How does a small helical protein hold on to a site where greasy and charged side chains lie side by side? It has to cover leucines and valines without stranding the lysine, arginine and glutamates around them. That is the problem posed by our target, a hemerythrin family protein from Treponema primitia.

The target's sequence: MDDHEIVKWSPTYSIGIRIVDEQHQGLIRLTNELFISCLKGGEVANARFLKTIRETVQYVQFHFATEEAIQKRVHYPDYAAHKKEHESFVKEVLLSVAEFNSGKKFLPNKFAKYLRDWVLTHIAVSDKKLGDYIQTLREKASRSGQGAKAPVRAGN

The starting minibinder, 67 residues long: QTLSPEDREFANGLVDKAEEHVASMEDLDEARQIIRGIKRFLRDNGLLTPDDRRRLDRMMRAVDRRQ

Predicted structure:
């Protein structure tokens, strides 16, 4: 196994929202487990792929709903673009499942690489932009509410 | 025989996501690929209920009408 192929959680991935950060750590763990299973051989990888798909469906339902609710609450300007990233992910999951049933050779490895790349791009870029936007709102609220006053907490 | 609650939830969730996505897809060949593939996946893993089969068949007819 090449350690450079797994994703390690970094504090720089945090977007400042605990429930979202916890969900991201779960996806990172799921990604790494699939990748490691691919190195162990086809039967192990196939069993892990099925578990990974079950967890990914749950992740899509719970995590995307959590993020989209936050984006609506804060009137996030990039909501439409962010939602399209979520929709593209769902499509790739559906296509991966569609391909799995007849061609089991190397399919889990292809999906593992896709999931890793998506995690690194989506979490580190798109979700981080959401986190930065929320921080901007907190700073504007602090300045509008008299900068001398102590912290003003947005309802995050 | 009958699916466990976990297997039923998984199968239904997968069909739900396919339905949502396929309804708005512009690439109709890709939409058909997804519907056929999900149906085959569920059947081959013993997860295809009669209700989900009917849903997937209805989804295919809807895609065909858009063509």
């Amino acid at each position: 196994m090449d350690d450079h192929e797994i994703v390690k959680w970094s504090p720089t991935y945090s977007i400042g929202i605990r429930i979202v950060d916890e969900q991201h750590q779960g996806l990172i763990r799921l990604t790494n487990e699939l990748f490691i299973s691919c190195l162990k051989g086809g039967e192990v990888a196939n069993a892990r792929f099925l578990k990974t798909i079950r967890e990914t469906v749950q992740y899509v339902q719970f995590h995307f709903a959590t993020e989209e609710a936050i984006q609506k609450r804060v009137h996030y300007p990039d909501y439409a673009a962010h939602k399209k990233e979520h929709e593209s992910f769902v499509k790739e999951v559906l296509l991966s499942v569609a391909e799995f049933n007849s061609g089991k050779k190397f399919l889990p490895n292809k999906f593992a690489k896709y999931l890793r790349d998506w995690v690194l791009t989506h979490i580190a870029v798109s979700d981080k932009k959401l986190g930065d936007y929320i921080q901007t709102l907190r700073e504007k609220a602090s300045r509008s509410g008299q900068g001398a006053k102590a912290p003003v907490r947005a309802g995050n | 025989q009958t699916l466990s609650p976990e297997d039923r939830e998984f199968a239904n969730g997968l069909v739900d996501k396919a339905e949502e996505h396929v309804a708005s897809m512009e690439d109709l060949d890709e939409a058909r690929q997804i519907i056929r593939g999900i149906k085959r996946f569920l059947r081959d893993n013993g997860l295809l209920t009669p209700d989900d089969r009917r849903r997937l068949d209805r989804m295919m007819r809807a895609v065909d009408r858009r063509q």

Every structure and every change in binding here is a computed prediction, not an experimental observation. Each trial edits the best binder so far, the incumbent, and is judged against it.

At the start, the binder's first helix lays Phe10, Lys17 and His21 against the target, and its second contributes Ile34, Ile38, Arg40 and Phe41. Two salt bridges join the chains: binder Asp7 to target Arg54, and binder Glu30 to target Lys91.

We begin with Asp7→Arg + Glu30→Val + Phe41→Lys, which is expected to be a much weaker binder. Both original salt bridges disappear, and the binder sits differently. Arg7 hydrogen-bonds to the backbone of target Asn101, while Val30 rests on target Glu87 and Lys91. Position 41 leaves the target's hydrophobic patch of Leu50, Val97 and Phe100 to pair with target Glu99, apparently poor compensation.

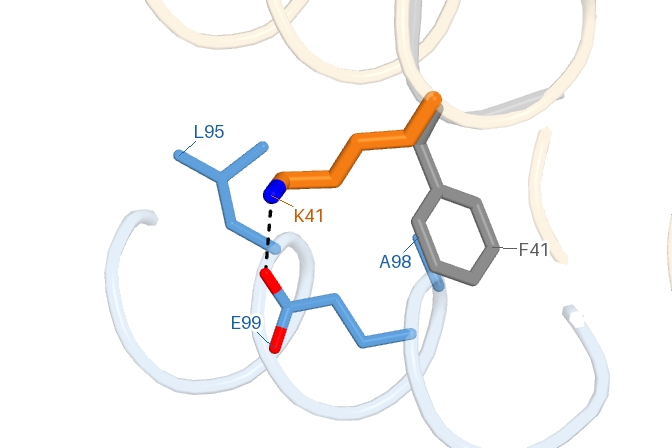
Phe41→Lys near target Leu95, Ala98 and Glu99, with the old binder laid onto the new pose, the old side chain gray, the new one orange and target residues blue. In every panel, a dashed line is a polar contact in that particular model; only those that persist from model to model count as bonds in the text.

Leu14→Asn + Phe41→Met is computed to be strongly unfavorable. The model cannot place this binder reliably, so we can reason only from the old contacts. Leu14 grazes target Val57, Leu94 and Val97, unpromising company for a polar amide, and methionine lacks Phe41's flat ring.

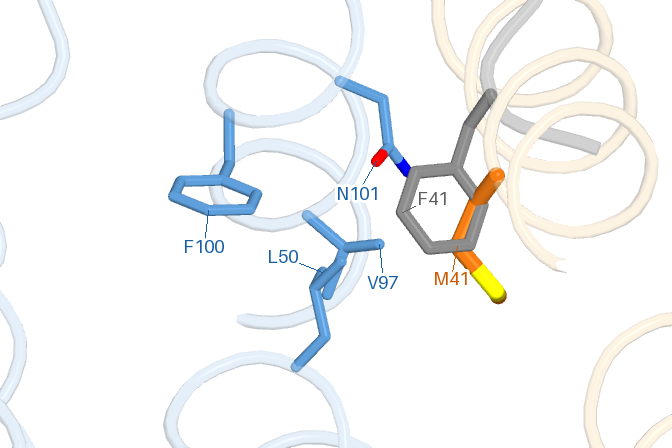
Phe41→Met beside target Leu50, Val97, Phe100 and Asn101.

Lys17→Phe + Phe41→Trp underperforms badly in silico, again with no trustworthy pose. Lys17 lies against target Val60, and Phe41 against the hydrophobic patch. Both replacements are bulkier, so either might crowd the interface.

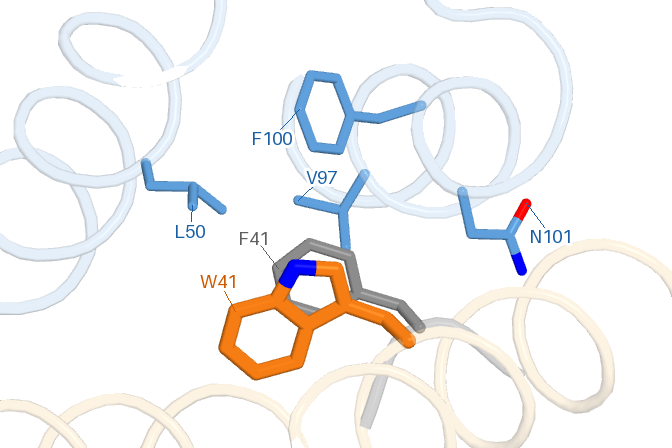
Phe41→Trp overlaid on the incumbent's pose, with target Leu50, Val97 and Phe100.

Leu14→Lys + Glu30→Leu is predicted to destabilize the complex severely. No dependable arrangement emerges. The edits put a charge near the target's valines and remove the acid that pairs with target Lys91, and either could be costly.

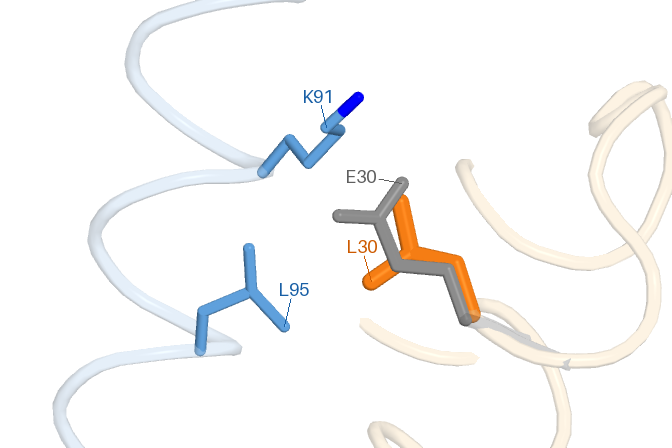
Glu30→Leu overlaid on the incumbent's pose, with target Lys91 and Leu95.

With Phe10→Leu + Lys17→Phe + Phe41→Trp, we expect a far weaker binder, and its position is uncertain. Shrinking Phe10, which covers target Ile53 and Arg54, does not rescue the two larger aromatics we met earlier.

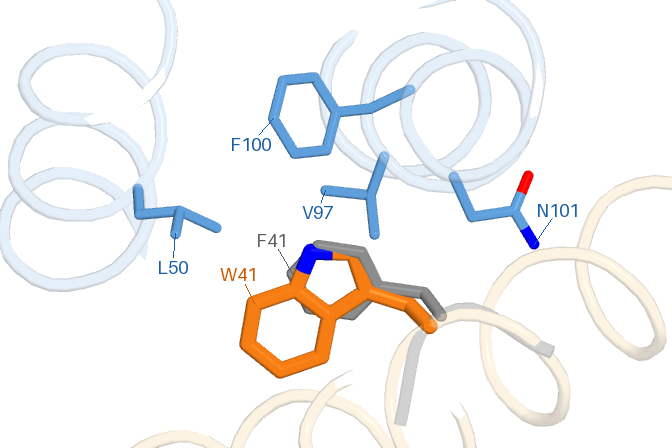
Phe41→Trp superposed on the incumbent, near target Leu50, Val97 and Phe100.

His21→Trp + Ile34→Phe is computed to be highly unfavorable. In the incumbent, His21 and Ile34 both touch target Leu94, one from each helix. Larger rings may not fit there together, though without a settled pose that remains a guess.

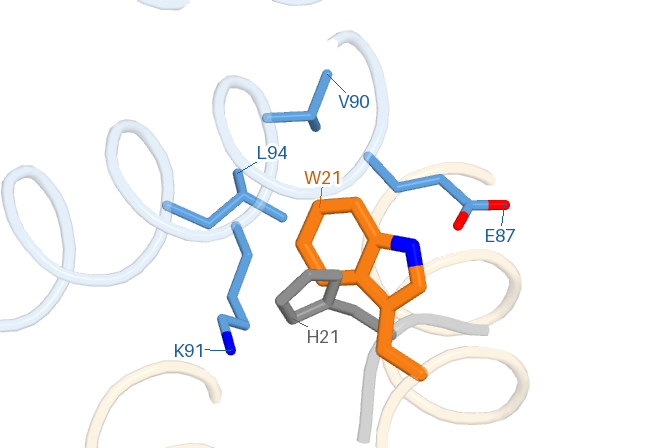
His21→Trp beside target Glu87, Val90, Lys91 and Leu94.

Asp7→Gln + Phe41→Thr underperforms by a wide margin in silico and yields no convincing complex. Neutral glutamine cannot form a salt bridge with target Arg54, and small, polar threonine would probably leave much of Phe41's patch uncovered.

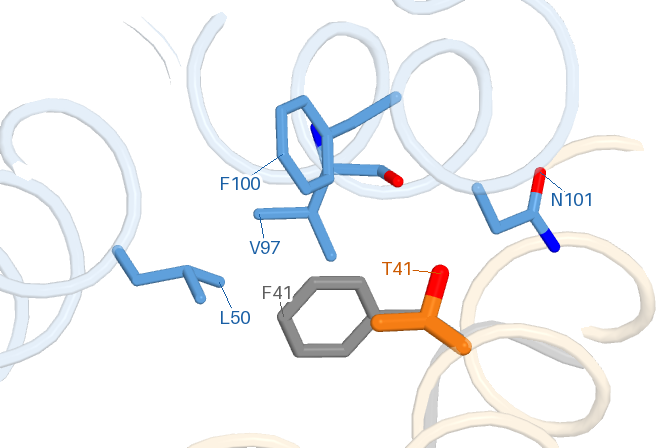
Phe41→Thr overlaid on the incumbent's pose, with target Leu50, Val97 and Phe100.

Next, Glu6→Val + Asp7→Glu + Glu30→Asp is predicted to be sharply destabilizing, leaving the pose unresolved. Glu6 has no steady contact with the target, and both bridging residues stay acidic. Perhaps the reach to target Arg54 and Lys91 matters as well as the charge, but the contacts cannot tell us.

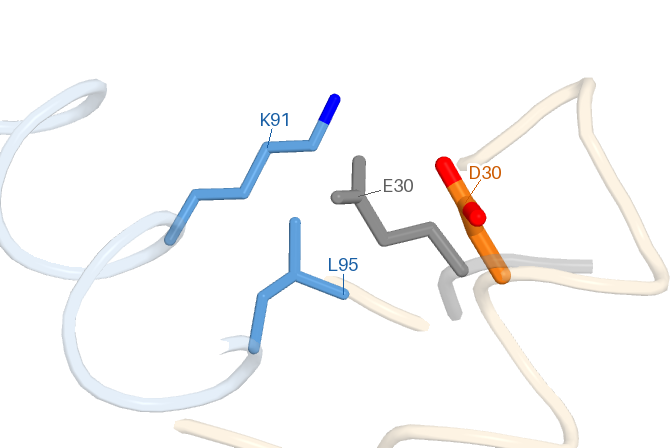
Glu30→Asp beside target Lys91 and Leu95.

Phe10→Val + Gln33→Glu + Arg40→Lys is expected to bind much more weakly, and cannot be positioned with confidence. Valine offers target Ile53 and Arg54 less surface than the ring does. Glu33 would bring an acid near target Glu99, and Lys40 alters the residue that touches target Asn101.

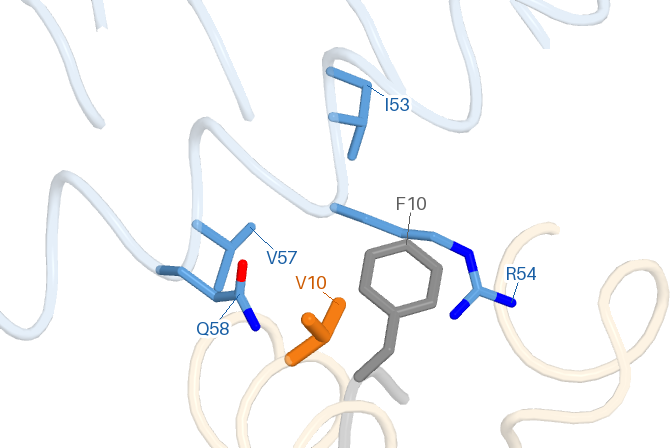
Phe10→Val beside target Ile53, Arg54, Val57 and Gln58.

Asp7→Tyr + Asp44→Gln is computed to be very unfavorable. This time we have contacts to compare. Tyr7 leans on target Leu50 and Arg54, but the salt bridge is gone, and binder Phe10 loses target Ile53. Gln44 hydrogen-bonds to the backbone of target Asn101, which the aspartate only brushes, and binder Lys17 reaches target Leu94. The losses seem to outweigh these gains.

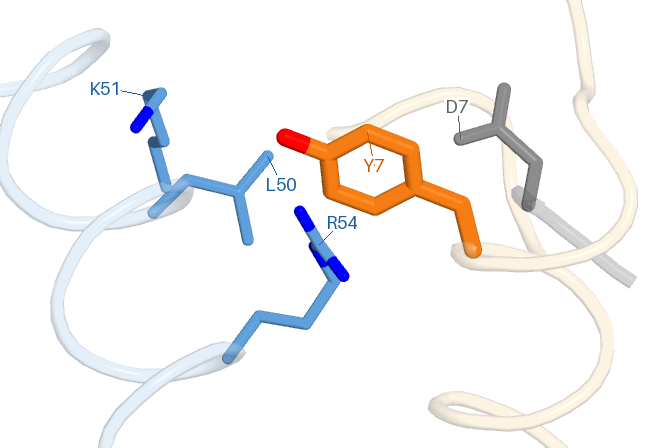
Asp7→Tyr beside target Leu50, Lys51 and Arg54.

Asp7→Leu + His21→Arg + Glu30→Asp heavily underperforms the incumbent in silico, with no reliable placement. Leucine forfeits the charge pair with target Arg54. Arg21 would also set a positive charge by target Lys91, just as that lysine's partner at binder position 30 gets shorter.

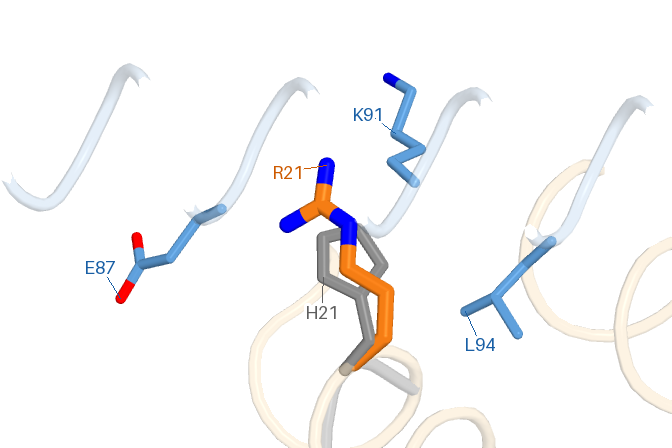
His21→Arg overlaid on the incumbent's pose, with target Glu87, Lys91 and Leu94.

For Asp7→Gln + Phe41→Glu, the prediction is a greatly destabilized complex, its geometry undetermined. Besides giving up the bridge to target Arg54, the variant offers a carboxylate to the hydrophobic patch. Burying a charge there would mean stripping away its water with little in return.

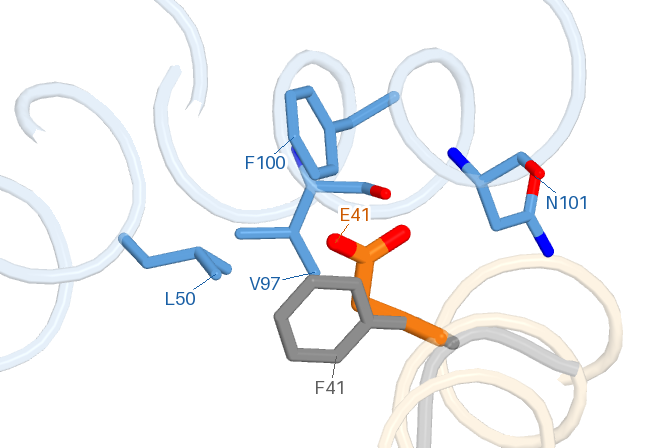
Phe41→Glu overlaid on the incumbent's pose, with target Leu50, Val97 and Phe100.

Asp7→Gln + Phe10→Glu is expected to be a far weaker binder. You might imagine Glu10 taking over the bridge to target Arg54, but no credible pose supports that. Removing the ring from target Ile53 plausibly adds to the cost.

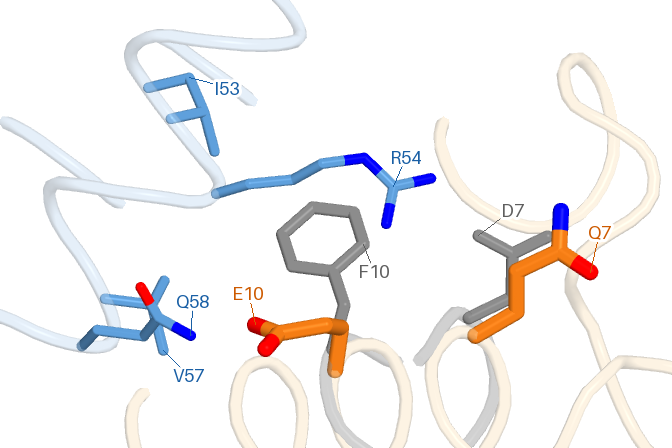
Phe10→Glu + Asp7→Gln overlaid on the incumbent's pose, with target Ile53, Arg54 and Val57.

Lys17→Ile + Phe41→Trp is computed to be deeply unfavorable, and its pose stays in doubt. A smaller hydrophobe facing target Val60 does no better than phenylalanine did. Suspicion falls on the tryptophan these variants share, although it is never tested alone.

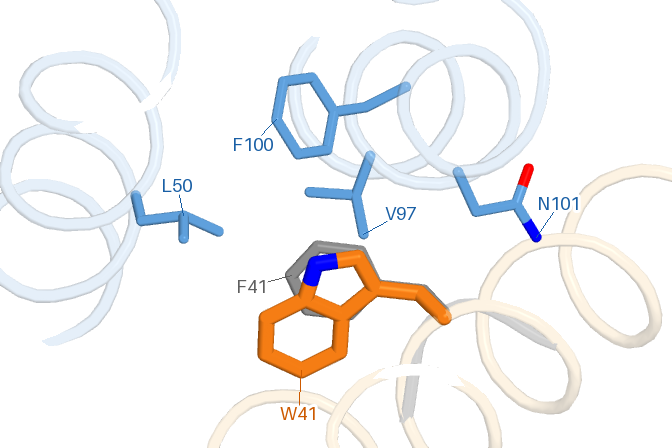
Phe41→Trp laid onto the incumbent's pose, beside target Leu50, Val97 and Phe100.

His21→Gln + Ser24→Ile + Asp44→Gln is predicted to stabilize the complex, and becomes the incumbent. Gln21 keeps histidine's packing on target Lys91 and Leu94 and adds a hydrogen bond to the backbone of target Glu87. Ile24 rests on that same glutamate, where serine has no lasting contact, and binder Met25 now meets target Lys91. Gln44 hydrogen-bonds to target Asn101. The gain may come from extending the edges while sparing the center. Since Gln44 also appeared in a losing variant, it clearly guarantees nothing.

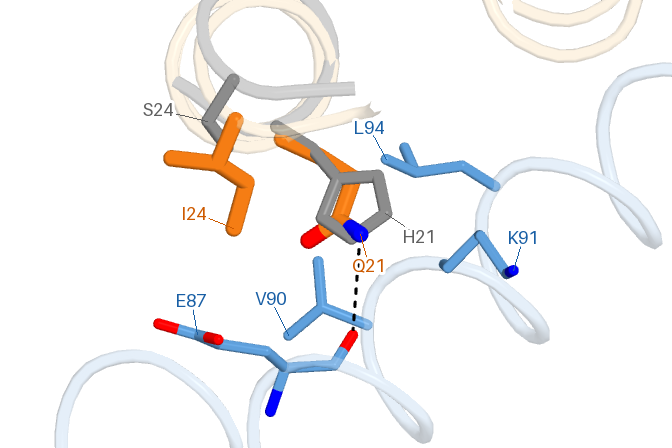
His21→Gln + Ser24→Ile beside target Glu87, Val90, Lys91 and Leu94.

On this new background, Phe10→Ala + Ile38→Val + Asn45→Ser is expected to bind far more weakly. All three side chains shrink. Position 10 keeps target Arg54 but loses Ile53 and Val57. Position 38 lets go of target Val97 and only skims Leu94, and Ser45 lacks even asparagine's light touch on target Leu50 and Asn101. Lost hydrophobic packing is the likely explanation.

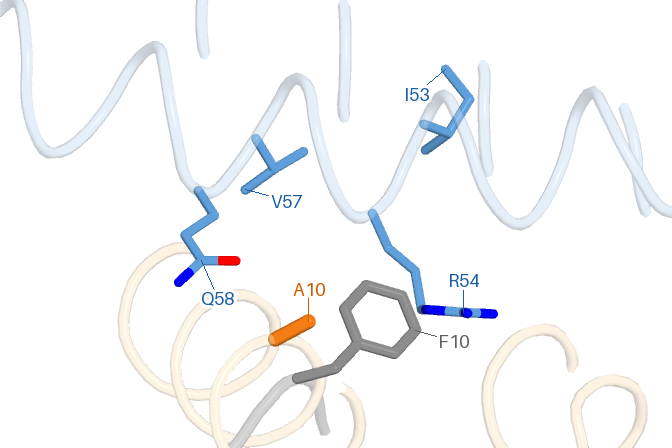
Phe10→Ala beside target Ile53, Arg54, Val57 and Gln58.

Lys17→Leu + Asn45→Gln outperforms the incumbent in silico and replaces it. Where lysine touches target Val60 and Gln61, leucine also reaches Val57 and Val90, a sensible match for these nonpolar side chains. The longer Gln45 settles against target Leu50. Binder Leu14 gains target Val97, and Gln21 gains target Val90. We cannot divide the credit, nor rank leucine against phenylalanine or isoleucine at 17, since those always came with Trp41.

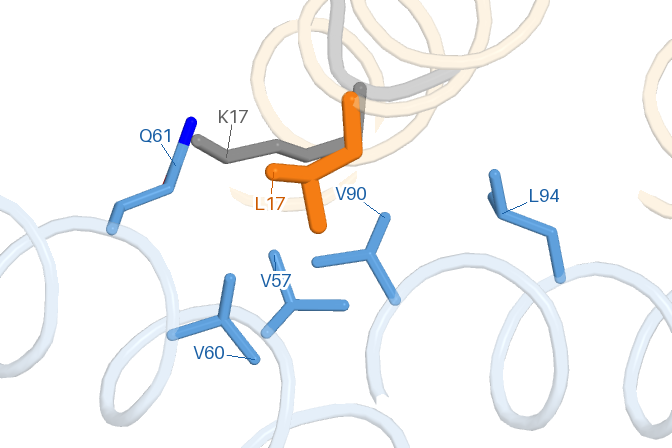
Lys17→Leu beside target Val57, Val60, Gln61, Val90 and Leu94.

Ala18→Ile + Gln21→Tyr + Phe41→Tyr is predicted to destabilize the complex greatly. Ile18 still touches target Leu94 and Tyr41 still covers the patch, but Tyr21 loses the hydrogen bond to target Glu87 and the contact with Val90. Binder Leu14, Met25 and Ile38 also lose target Val97, Lys91 and Leu94, respectively. The added bulk may be prying the surfaces apart.

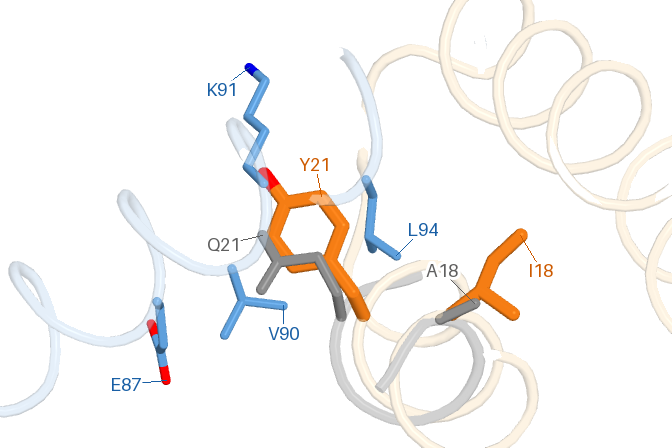
Gln21→Tyr + Ala18→Ile beside target Glu87, Val90, Lys91 and Leu94.

The best design overall therefore carries Lys17→Leu + His21→Gln + Ser24→Ile + Asp44→Gln + Asn45→Gln. It is expected to be a much stronger binder than the start, and its interface is modelled with confidence.

Its sequence: QTLSPEDREFANGLVDLAEEQVAIMEDLDEARQIIRGIKRFLRQQGLLTPDDRRRLDRMMRAVDRRQ

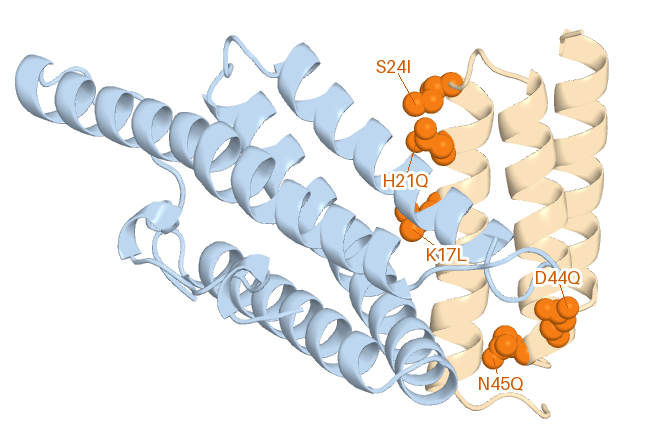
The whole final complex, with the target pale blue, the binder pale orange and the side chains that differ from the start as orange spheres.

So what does this target want? Remembering that every edit came with others, the predictions favor a well-fitted hydrophobic center. That means binder Phe10 over target Ile53, Arg54 and Val57, and Phe41 on target Leu50, Val97 and Phe100. Between them, binder Leu14 and Leu17 cover the target's valines, while small Ala18 joins Ile34 and Ile38 around target Leu94.

At the rim, they favor keeping binder Asp7 and Glu30 paired with target Arg54 and Lys91. Glutamines at binder positions 21 and 44 supply hydrogen bonds to target Glu87 and Asn101, while Ile24 and Gln45 extend the packing to target Glu87 and Leu50.

They argue against disturbing either salt bridge, trimming the central hydrophobes, putting polar or charged groups at binder positions 10, 14 or 41, and fitting larger rings at 21 or 41.